User: How can a small helical binder grip a surface where aromatic rings lie among lysines, arginines and exposed loop backbone? The target is a DUF4186 domain-containing protein, and the binder is a 64-residue minibinder.

Target sequence: MTADDEQQWIAETLTRLQHSAFRAKFVLTDKDRAYARVKGKATIDRHAHEMLRERVGAAEPKNDGKQTPWRGHPVFTSQHATATCCRGCIEKWHHIPKGRELTEAEVNRLADLVMAWIERDLINHPAR

Starting binder: MDEEIIEILKKFIKRVNGDEDDLDQLKYNLAEEGVTTIEGIINWLHSLNPDMSRILKEVVEEFR

Modelled complex:
């Protein structure tokens, strides 16, 4: 996948998610925005990859991965906003089947979506 | 968790256009944080998302 193809997929996916009243209501708290700004993009991106692999990446994660916290880290909020929070959500919204391990390419693509959402939230809510 | 509270959460999730996976994750998170009362849930949600908390309050008022 080229960088232009990925950027187009991200833009289209974020648009689809905004049509969901539920997904559209998620925003970062001020605490999570501050944390993301202090840690920086590279650190939060690493966290996104780790959390996707560890929490939802297995072929059969515990409770279908339905254990993503609603608070406590900007990646967690983004996972709910981008429907990357459990395998059912990932299958429904991103067409990646349950029942098998996420591939490295799939983890990278979902993490990039998670990061794009966080960056958009930070841009829309500048530091005061 | 009380069956009445579960019914309120079902109505809330439907009101915000969530699905069964969203409801399951909400219930799991409330249990993990030990939040067991409707007032507790409203306050918990307000700290994260005041708009969703307002909607939950509306559902609670309609439920009585």
């Amino acid at each position: 996948m080229t960088a232009d193809d990925e950027q187009q997929w991200i833009a289209e996916t974020l648009t689809r998610l905004q049509h969901s009243a539920f997904r559209a209501k998620f925003v970062l708290t001020d605490k999570d925005r501050a944390y993301a700004r202090v840690k920086g993009k590279a650190t939060i991106d690493r966290h996104a990859h780790e959390m996707l692999r560890e929490r939802v990446g297995a072929a059969e994660p515990k409770n279908d991965g339905k254990q993503t916290p609603w608070r406590g880290h900007p990646v967690f909020t983004s996972q709910h906003a981008t429907a990357t929070c459990c395998r059912g959500c990932i299958e429904k919204w991103h067409h990646i089947p349950k029942g098998r391990e996420l591939t490295e390419a799939e983890v990278n693509r979902l993490a990039d979506l998670v990061m794009a959402w966080i960056e958009r939230d930070l841009i829309n809510h500048p530091a005061r | 968790m009380d069956e009445e509270i579960i019914e309120i959460l079902k109505k809330f999730i439907k009101r915000v256009n969530g699905d069964e996976d969203d409801l399951d994750q909400l219930k799991y998170n409330l249990a993990e944080e030990g939040v067991t009362t409707i007032e507790g849930i409203i306050n918990w949600l307000h700290s994260l998302n005041p708009d969703m908390s307002r909607i939950l309050k509306e559902v609670v008022e309609e439920f009585r």

Model: Rings generally suit nonpolar cover, basic side chains suit acids, and free backbone needs well-placed hydrogen-bonding partners, all within limited space. Every structure and binding effect here is a model prediction, and experiments might show otherwise. Each trial makes one swap in the working design, the best binder so far.

User: Leu45, in the binder's third helix, rests against the target's Trp70. With Leu45Tyr, is the binder predicted to become less sticky?

Model: Yes, less sticky, though the modelled placement is too uncertain to give new contacts. Tyrosine may be too bulky beside Trp70. Leu45 stays.

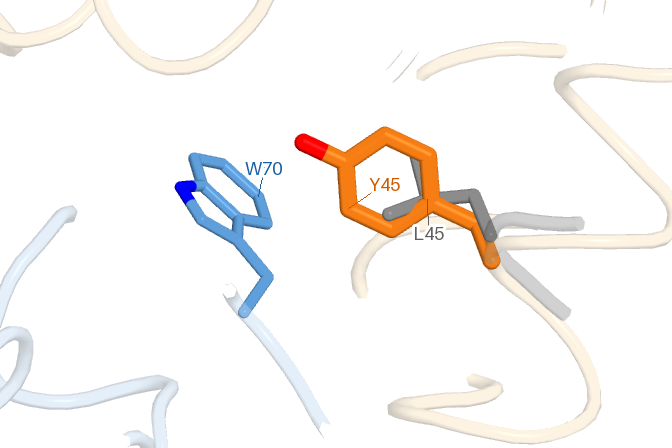
Leu45Tyr beside the target's Trp70, with the old side chain gray, the new one orange and target residues blue. Here and below, any dashes link polar atoms that lie close in one sampled model; a bond that most other predictions lack is treated as absent in the text.

User: Val16, in the first helix, touches the target's Phe22 and Lys25 and hydrogen-bonds to Phe22, backbone to backbone. Say what Val16Leu does to the predicted interaction.

Model: It tightens it greatly. Leucine keeps the same contacts, while around the target's Lys25 the binder's Asp51 settles in, Arg54 draws near and Ile55 withdraws. Leucine's extra reach probably fills the space beside Phe22 better. Leu16 joins the working design.

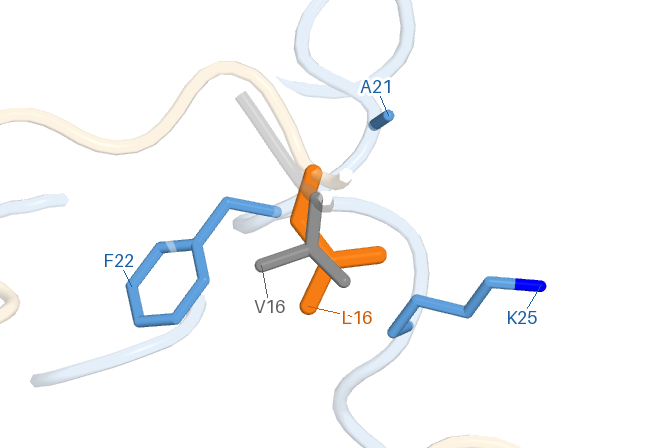
Val16Leu with the target's Ala21, Phe22 and Lys25.

User: Tyr28, in the second helix, lies against the target's Gln67. Is Tyr28Trp expected to enhance or reduce affinity?

Model: It is expected to enhance it. Tryptophan still lies on Gln67, and the binder's Gln25 gains hydrogen bonds to the backbone of the target's Thr68 and Cys85. The broader ring may seat the helix better against this loop. Trp28 is carried forward.

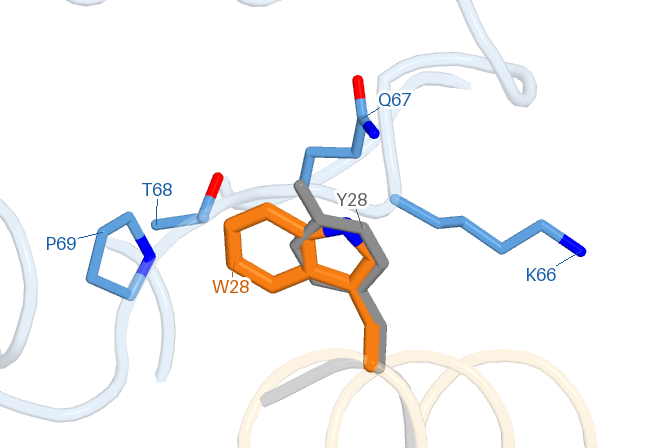
Tyr28Trp with the target's Lys66, Gln67, Thr68 and Pro69.

User: Leu45 still meets the target's Trp70 in this updated binder. If I order Leu45Tyr now, should I expect better or worse binding?

Model: Much worse, by prediction. Tyrosine reaches Trp70, but the binder's Gln25 loses its hydrogen bonds to the target backbone, and its Asp21 nears the target's similarly charged Asp64. The larger ring plausibly nudges the binder out of position, so leucine remains.

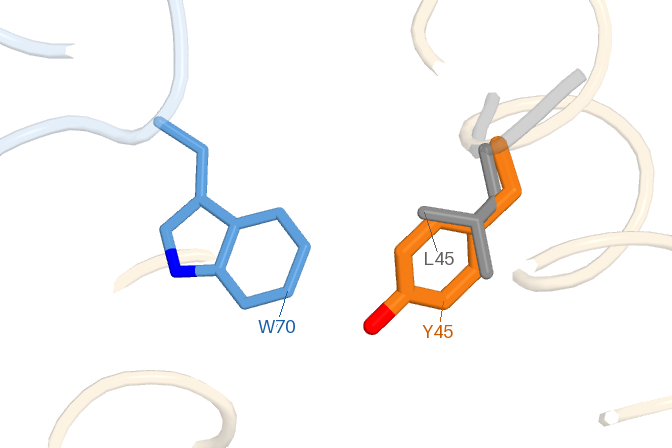
Leu45Tyr next to the target's Trp70.

User: Glu33, in the second helix, forms a salt bridge with the target's Arg71. Does Glu33Trp make the modelled binder less sticky?

Model: No, it is predicted to be about equally sticky. Tryptophan lies against Arg71, as does the binder's Trp44 now. Covering the arginine may make up for the lost charge pair. The working design keeps Glu33.

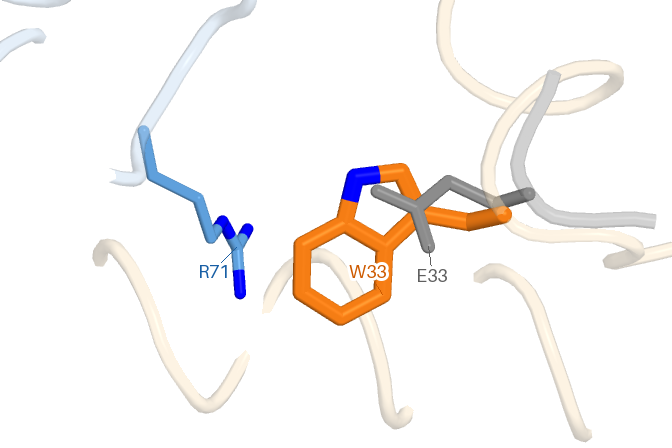
Glu33Trp with the target's Arg71.

User: Asn29, also in the second helix, hydrogen-bonds to the backbone of the target's Thr68 and Trp70 and touches Pro69 and Trp70. What does Asn29Tyr do to the interaction?

Model: It loosens it sharply in the prediction. Tyrosine still touches Pro69 and Trp70, but the hydrogen bonds vanish, and the binder's Asp21 loses its salt bridge to the target's Lys66. A compact amide probably fits this loop in a way a ring cannot. Asn29 stays.

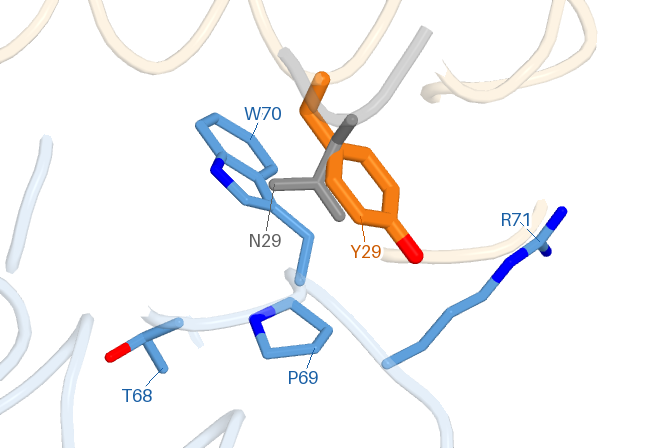
Asn29Tyr with the target's Thr68, Pro69, Trp70 and Arg71.

User: The binder's Leu16 sits against the target's Phe22 and Lys25. Is Leu16Arg expected to be affinity-enhancing or affinity-reducing?

Model: It is expected to be strongly reducing. Arginine keeps the backbone bond and contact with Phe22 but brings positive charge close to Lys25. Farther off, the binder's Glu33 loses its salt bridge to the target's Arg71. Repulsion and a poorer nonpolar fit are likely causes, and Leu16 is retained.

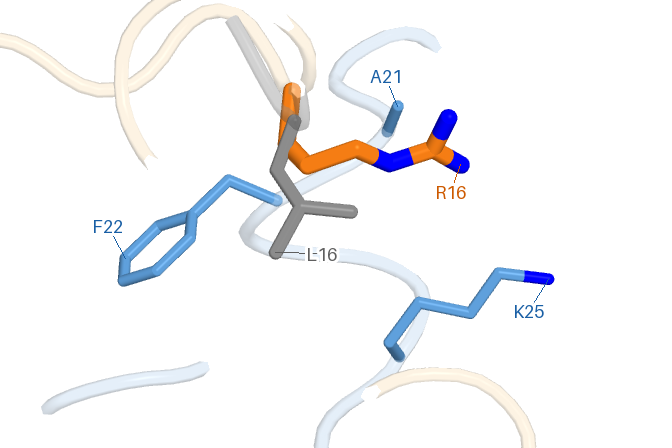
Leu16Arg with the target's Ala21, Phe22 and Lys25.

User: Asp22, early in the binder's second helix, touches the target's Phe22 and forms a salt bridge with Arg23. Before I order Asp22Ile, is it predicted to bind better or worse?

Model: Far worse. Isoleucine touches the same residues but cannot pair with the arginine's charge. The binder's Ile13 also leaves Phe22, and its Gln25 loses hold of the target's His80 and Cys85 backbone. Nonpolar contact seems a poor substitute for the salt bridge, so Asp22 stays.

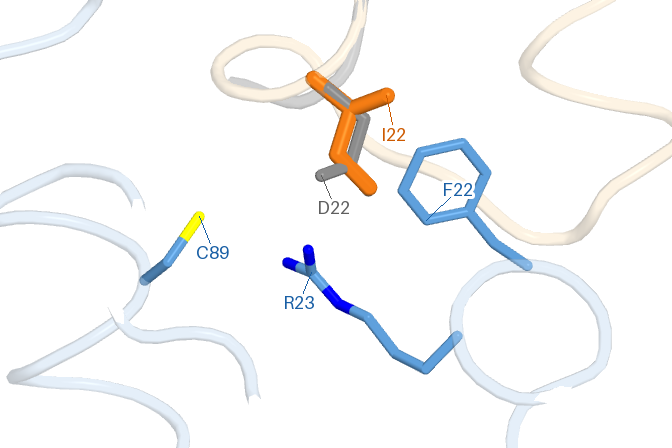
Asp22Ile with the target's Phe22, Arg23 and Cys89.

User: The binder's Gln25, in the second helix, nestles among the target's Lys66, His80 and Cys85, hydrogen-bonding to the backbone of Thr68 and Cys85. Does Gln25Ala leave the binder less sticky?

Model: Yes, it is predicted to be much less sticky. Alanine only grazes the target's Lys66, Trp70 and His80, and the binder's Leu45 slips off Trp70. A methyl group presumably leaves the pocket underfilled and its backbone groups unpartnered. Gln25 is kept.

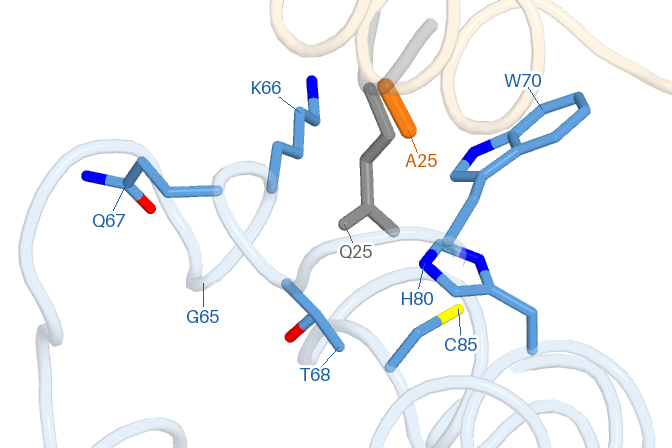
Gln25Ala with the target's Gly65, Lys66, Gln67, Thr68, Trp70, His80 and Cys85.

User: Starting from that same glutamine and its backbone bonds, say what Gln25Arg does to the interaction.

Model: The computed interaction loosens greatly. Arginine reaches the target's Lys66 and Cys85, but it forms none of glutamine's hydrogen bonds and approaches the positive Arg23. Length alone apparently cannot replace a neutral amide here. The working design is unchanged.

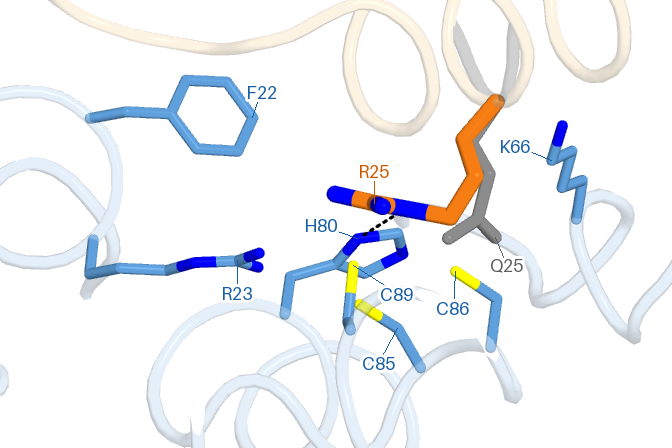
Gln25Arg with the target's Phe22, Arg23, Lys66, His80, Cys85, Cys86 and Cys89.

User: Back at the binder's Leu16, which contacts the target's Phe22 and Lys25, is Leu16Tyr expected to enhance or reduce affinity?

Model: It is expected to reduce it substantially. Tyrosine keeps leucine's contacts and adds the target's Ala21, yet the binder's Gln25 loses its backbone bonds and Met52 parts from Phe22. The position seems to suit a medium aliphatic group, with valine too short and tyrosine or arginine too large or polar. Leu16 remains.

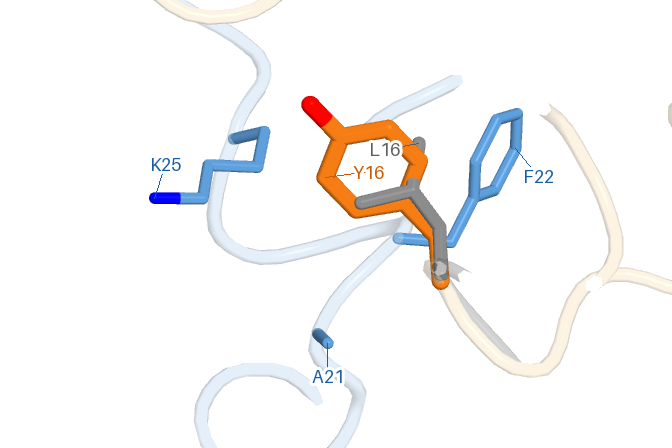
Leu16Tyr with the target's Ala21, Phe22 and Lys25.

User: Leu48, in the third helix, leans on the target's Arg71. I'm considering ordering Leu48Lys. Would it bind better or worse than the working design?

Model: Much worse, the prediction says. Lysine touches the target's Trp70 as well as Arg71, but sets its positive charge beside the arginine's. Repulsion probably outweighs the added contact, so Leu48 stays.

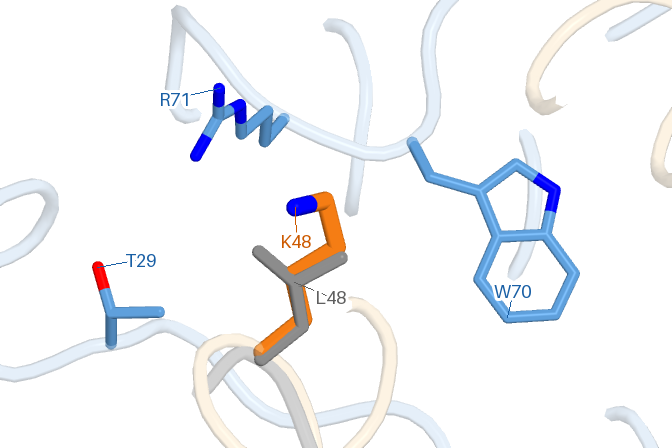
Leu48Lys with the target's Thr29, Trp70 and Arg71.

User: Trp44, in the same helix, contacts the target's Trp70. With Trp44Phe, does the binder become less sticky?

Model: No, it is predicted to become stickier. Phenylalanine meets both Trp70 and Arg71, and the binder's Leu48 now reaches Trp70, although Met52 leaves the target's Phe22. The smaller ring may let this helix settle closer. Phe44 enters the working design.

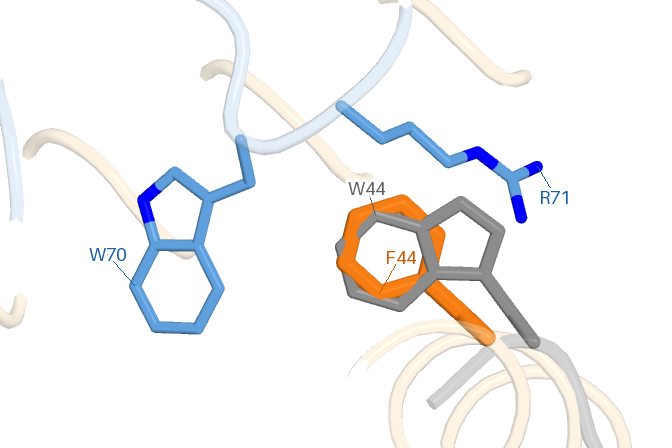
Trp44Phe with the target's Trp70 and Arg71.

User: Met52, in the fourth helix, touches the target's Lys25, Phe26 and Trp70. What does Met52Phe do to the interaction?

Model: It loosens the predicted interaction. Phenylalanine keeps those partners and adds the target's Phe22, so the contacts don't explain the drop. Flexible methionine may simply fit among the rings with less strain. Met52 is retained.

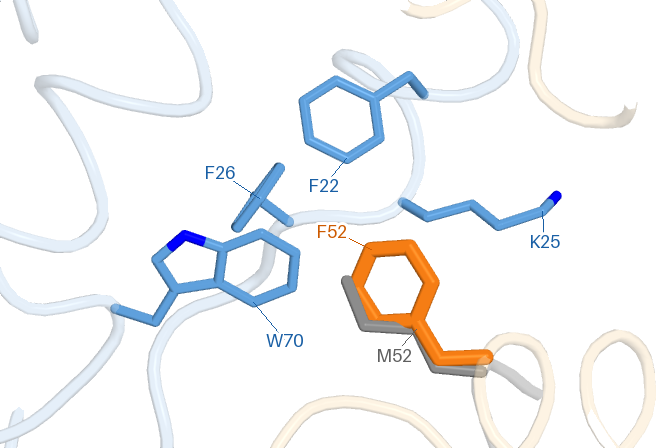
Met52Phe with the target's Phe22, Lys25, Phe26 and Trp70.

User: With Phe44 in place, the binder's Gln25 still bonds to the backbone of the target's Thr68 and Cys85. Is Gln25Arg expected to be enhancing or reducing in this setting?

Model: It is expected to be strongly reducing. No reliable bound arrangement emerges, so the arginine's contacts are unknown. The result agrees with the earlier suggestion that this pocket prefers a neutral amide. Gln25 stays.

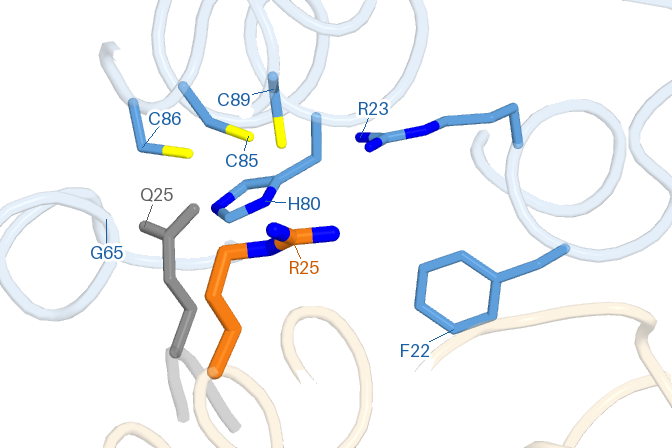
Gln25Arg with the target's Phe22, Arg23, Gly65, His80, Cys85, Cys86 and Cys89.

User: The binder's Leu48 now touches the target's Trp70 and Arg71. If I order Leu48Val, is binding predicted to be better or worse?

Model: Neither, it is about the same. Valine keeps Trp70 and trades Arg71 for the target's Phe26. Taken with the lysine result, this suggests that staying nonpolar matters more here than exact size. The working design keeps leucine.

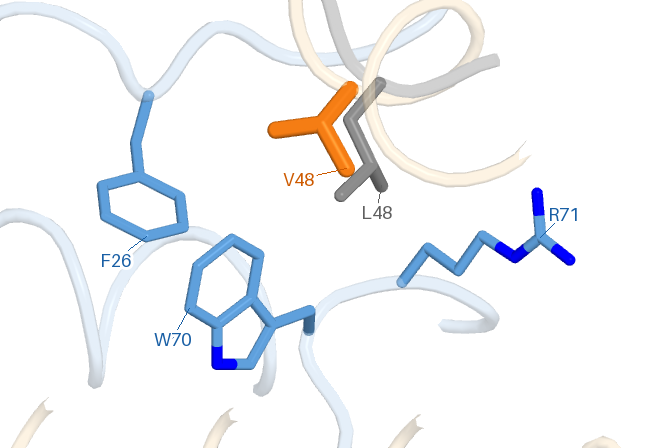
Leu48Val with the target's Phe26, Trp70 and Arg71.

User: The binder's Asn29 still hydrogen-bonds to the backbone of the target's Thr68 and Trp70. Does Asn29Trp make the binder less sticky?

Model: Yes, far less sticky in the prediction. Tryptophan spreads along the target from Gln67 to Trp70 and bonds to the backbone of Gln67 and Thr68. However, the bond to Trp70 goes, and the binder's Gln25 loses its own backbone bonds and its contact with His80. As with tyrosine, bulk here seems to dislodge neighbors. Asn29 remains.

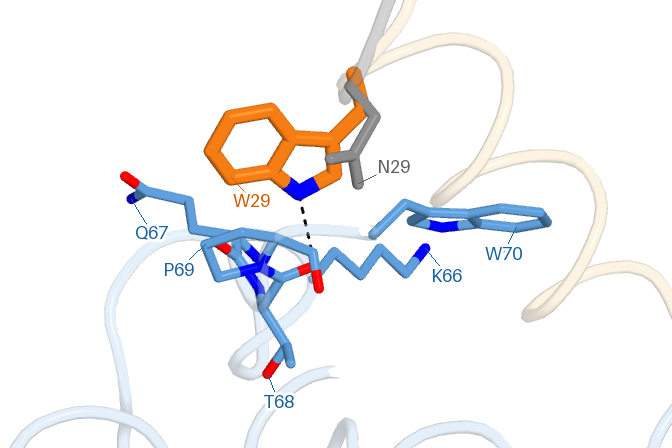
Asn29Trp with the target's Lys66, Gln67, Thr68, Pro69 and Trp70.

User: Asn49, in the loop after the third helix, hydrogen-bonds to the backbone of the target's Lys25. Say what Asn49Ser does to the interaction.

Model: It loosens the modelled interaction considerably. Serine still bonds to that backbone and touches Lys25, so local contacts don't account for the loss. Elsewhere, the binder's Gln25 loses its backbone bonds and Asp24 no longer rests on the target's Lys66. Making the bond with a shorter side chain may shift the whole binder. Asn49 stays.

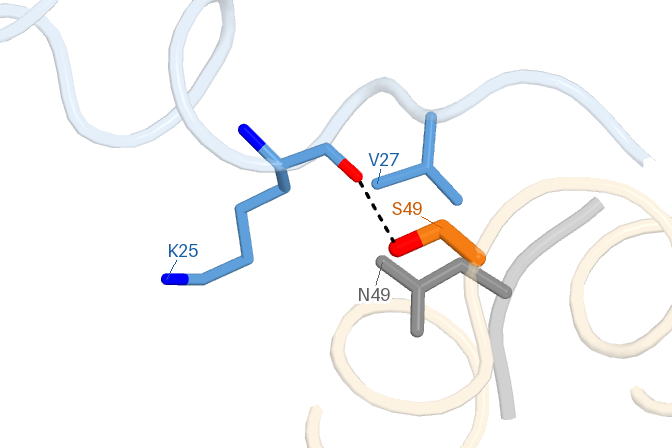
Asn49Ser with the target's Lys25 and Val27.

User: For that same asparagine, bonded to the target's Lys25 backbone, is Asn49Glu expected to enhance or reduce affinity?

Model: It is expected to reduce it greatly. Glutamate only brushes the target's Lys25 and Val27, and the backbone bond is lost. A carboxylate cannot donate a hydrogen bond and serine is shorter, so the site probably needs a donor with asparagine's reach. Asn49 is kept.

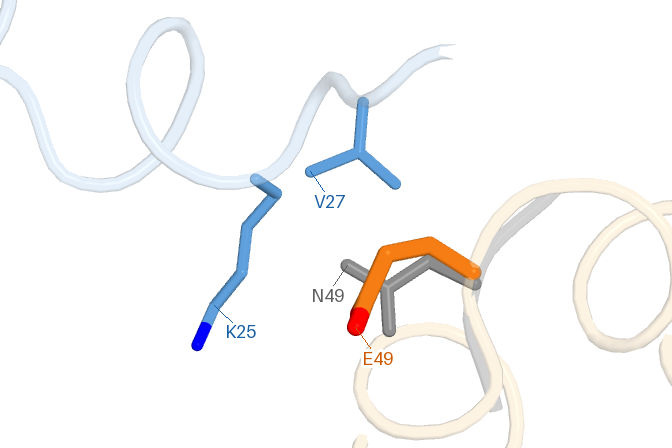
Asn49Glu with the target's Lys25 and Val27.

User: Which design comes out best overall?

Model: The one carrying Val16Leu/Tyr28Trp/Trp44Phe. It is predicted to bind far better than the starting binder, and its interface is modelled with confidence.

Final binder: MDEEIIEILKKFIKRLNGDEDDLDQLKWNLAEEGVTTIEGIINFLHSLNPDMSRILKEVVEEFR

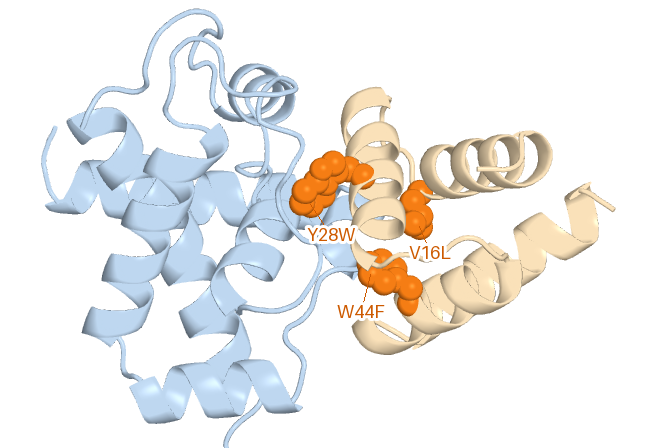
The whole final complex, with the target pale blue, the binder pale orange and side chains that differ from the start as orange spheres.

User: What does this target want from a binder?

Model: The predictions favor precisely placed amides facing its backbone. On the binder, these are Gln25 for the target's Thr68 and Cys85, Asn29 for Thr68 and Trp70, and Asn49 for Lys25. Every replacement tried at those positions is predicted to weaken binding greatly.

Around the target's rings, they favor nonpolar side chains of measured size: the binder's Leu16 against Phe22, and Phe44, Leu45, Met52 and leucine or valine at 48 around Trp70. The larger Trp28 suits the target's Gln67 and Pro69.

They also favor keeping the binder's Asp22 paired with the target's Arg23, whereas position 33 accepts either glutamate or tryptophan beside Arg71. The binder's Asp19, Asp21, Asp24 and Asp51 form further salt bridges to target lysines, though no trial tests them.

The predictions argue against positive charge at binder positions 16, 25 and 48, and against aromatic rings at 16, 29, 45 and 52. An added contact is a poor bargain when it comes with the loss of hydrogen bonds to the target's backbone.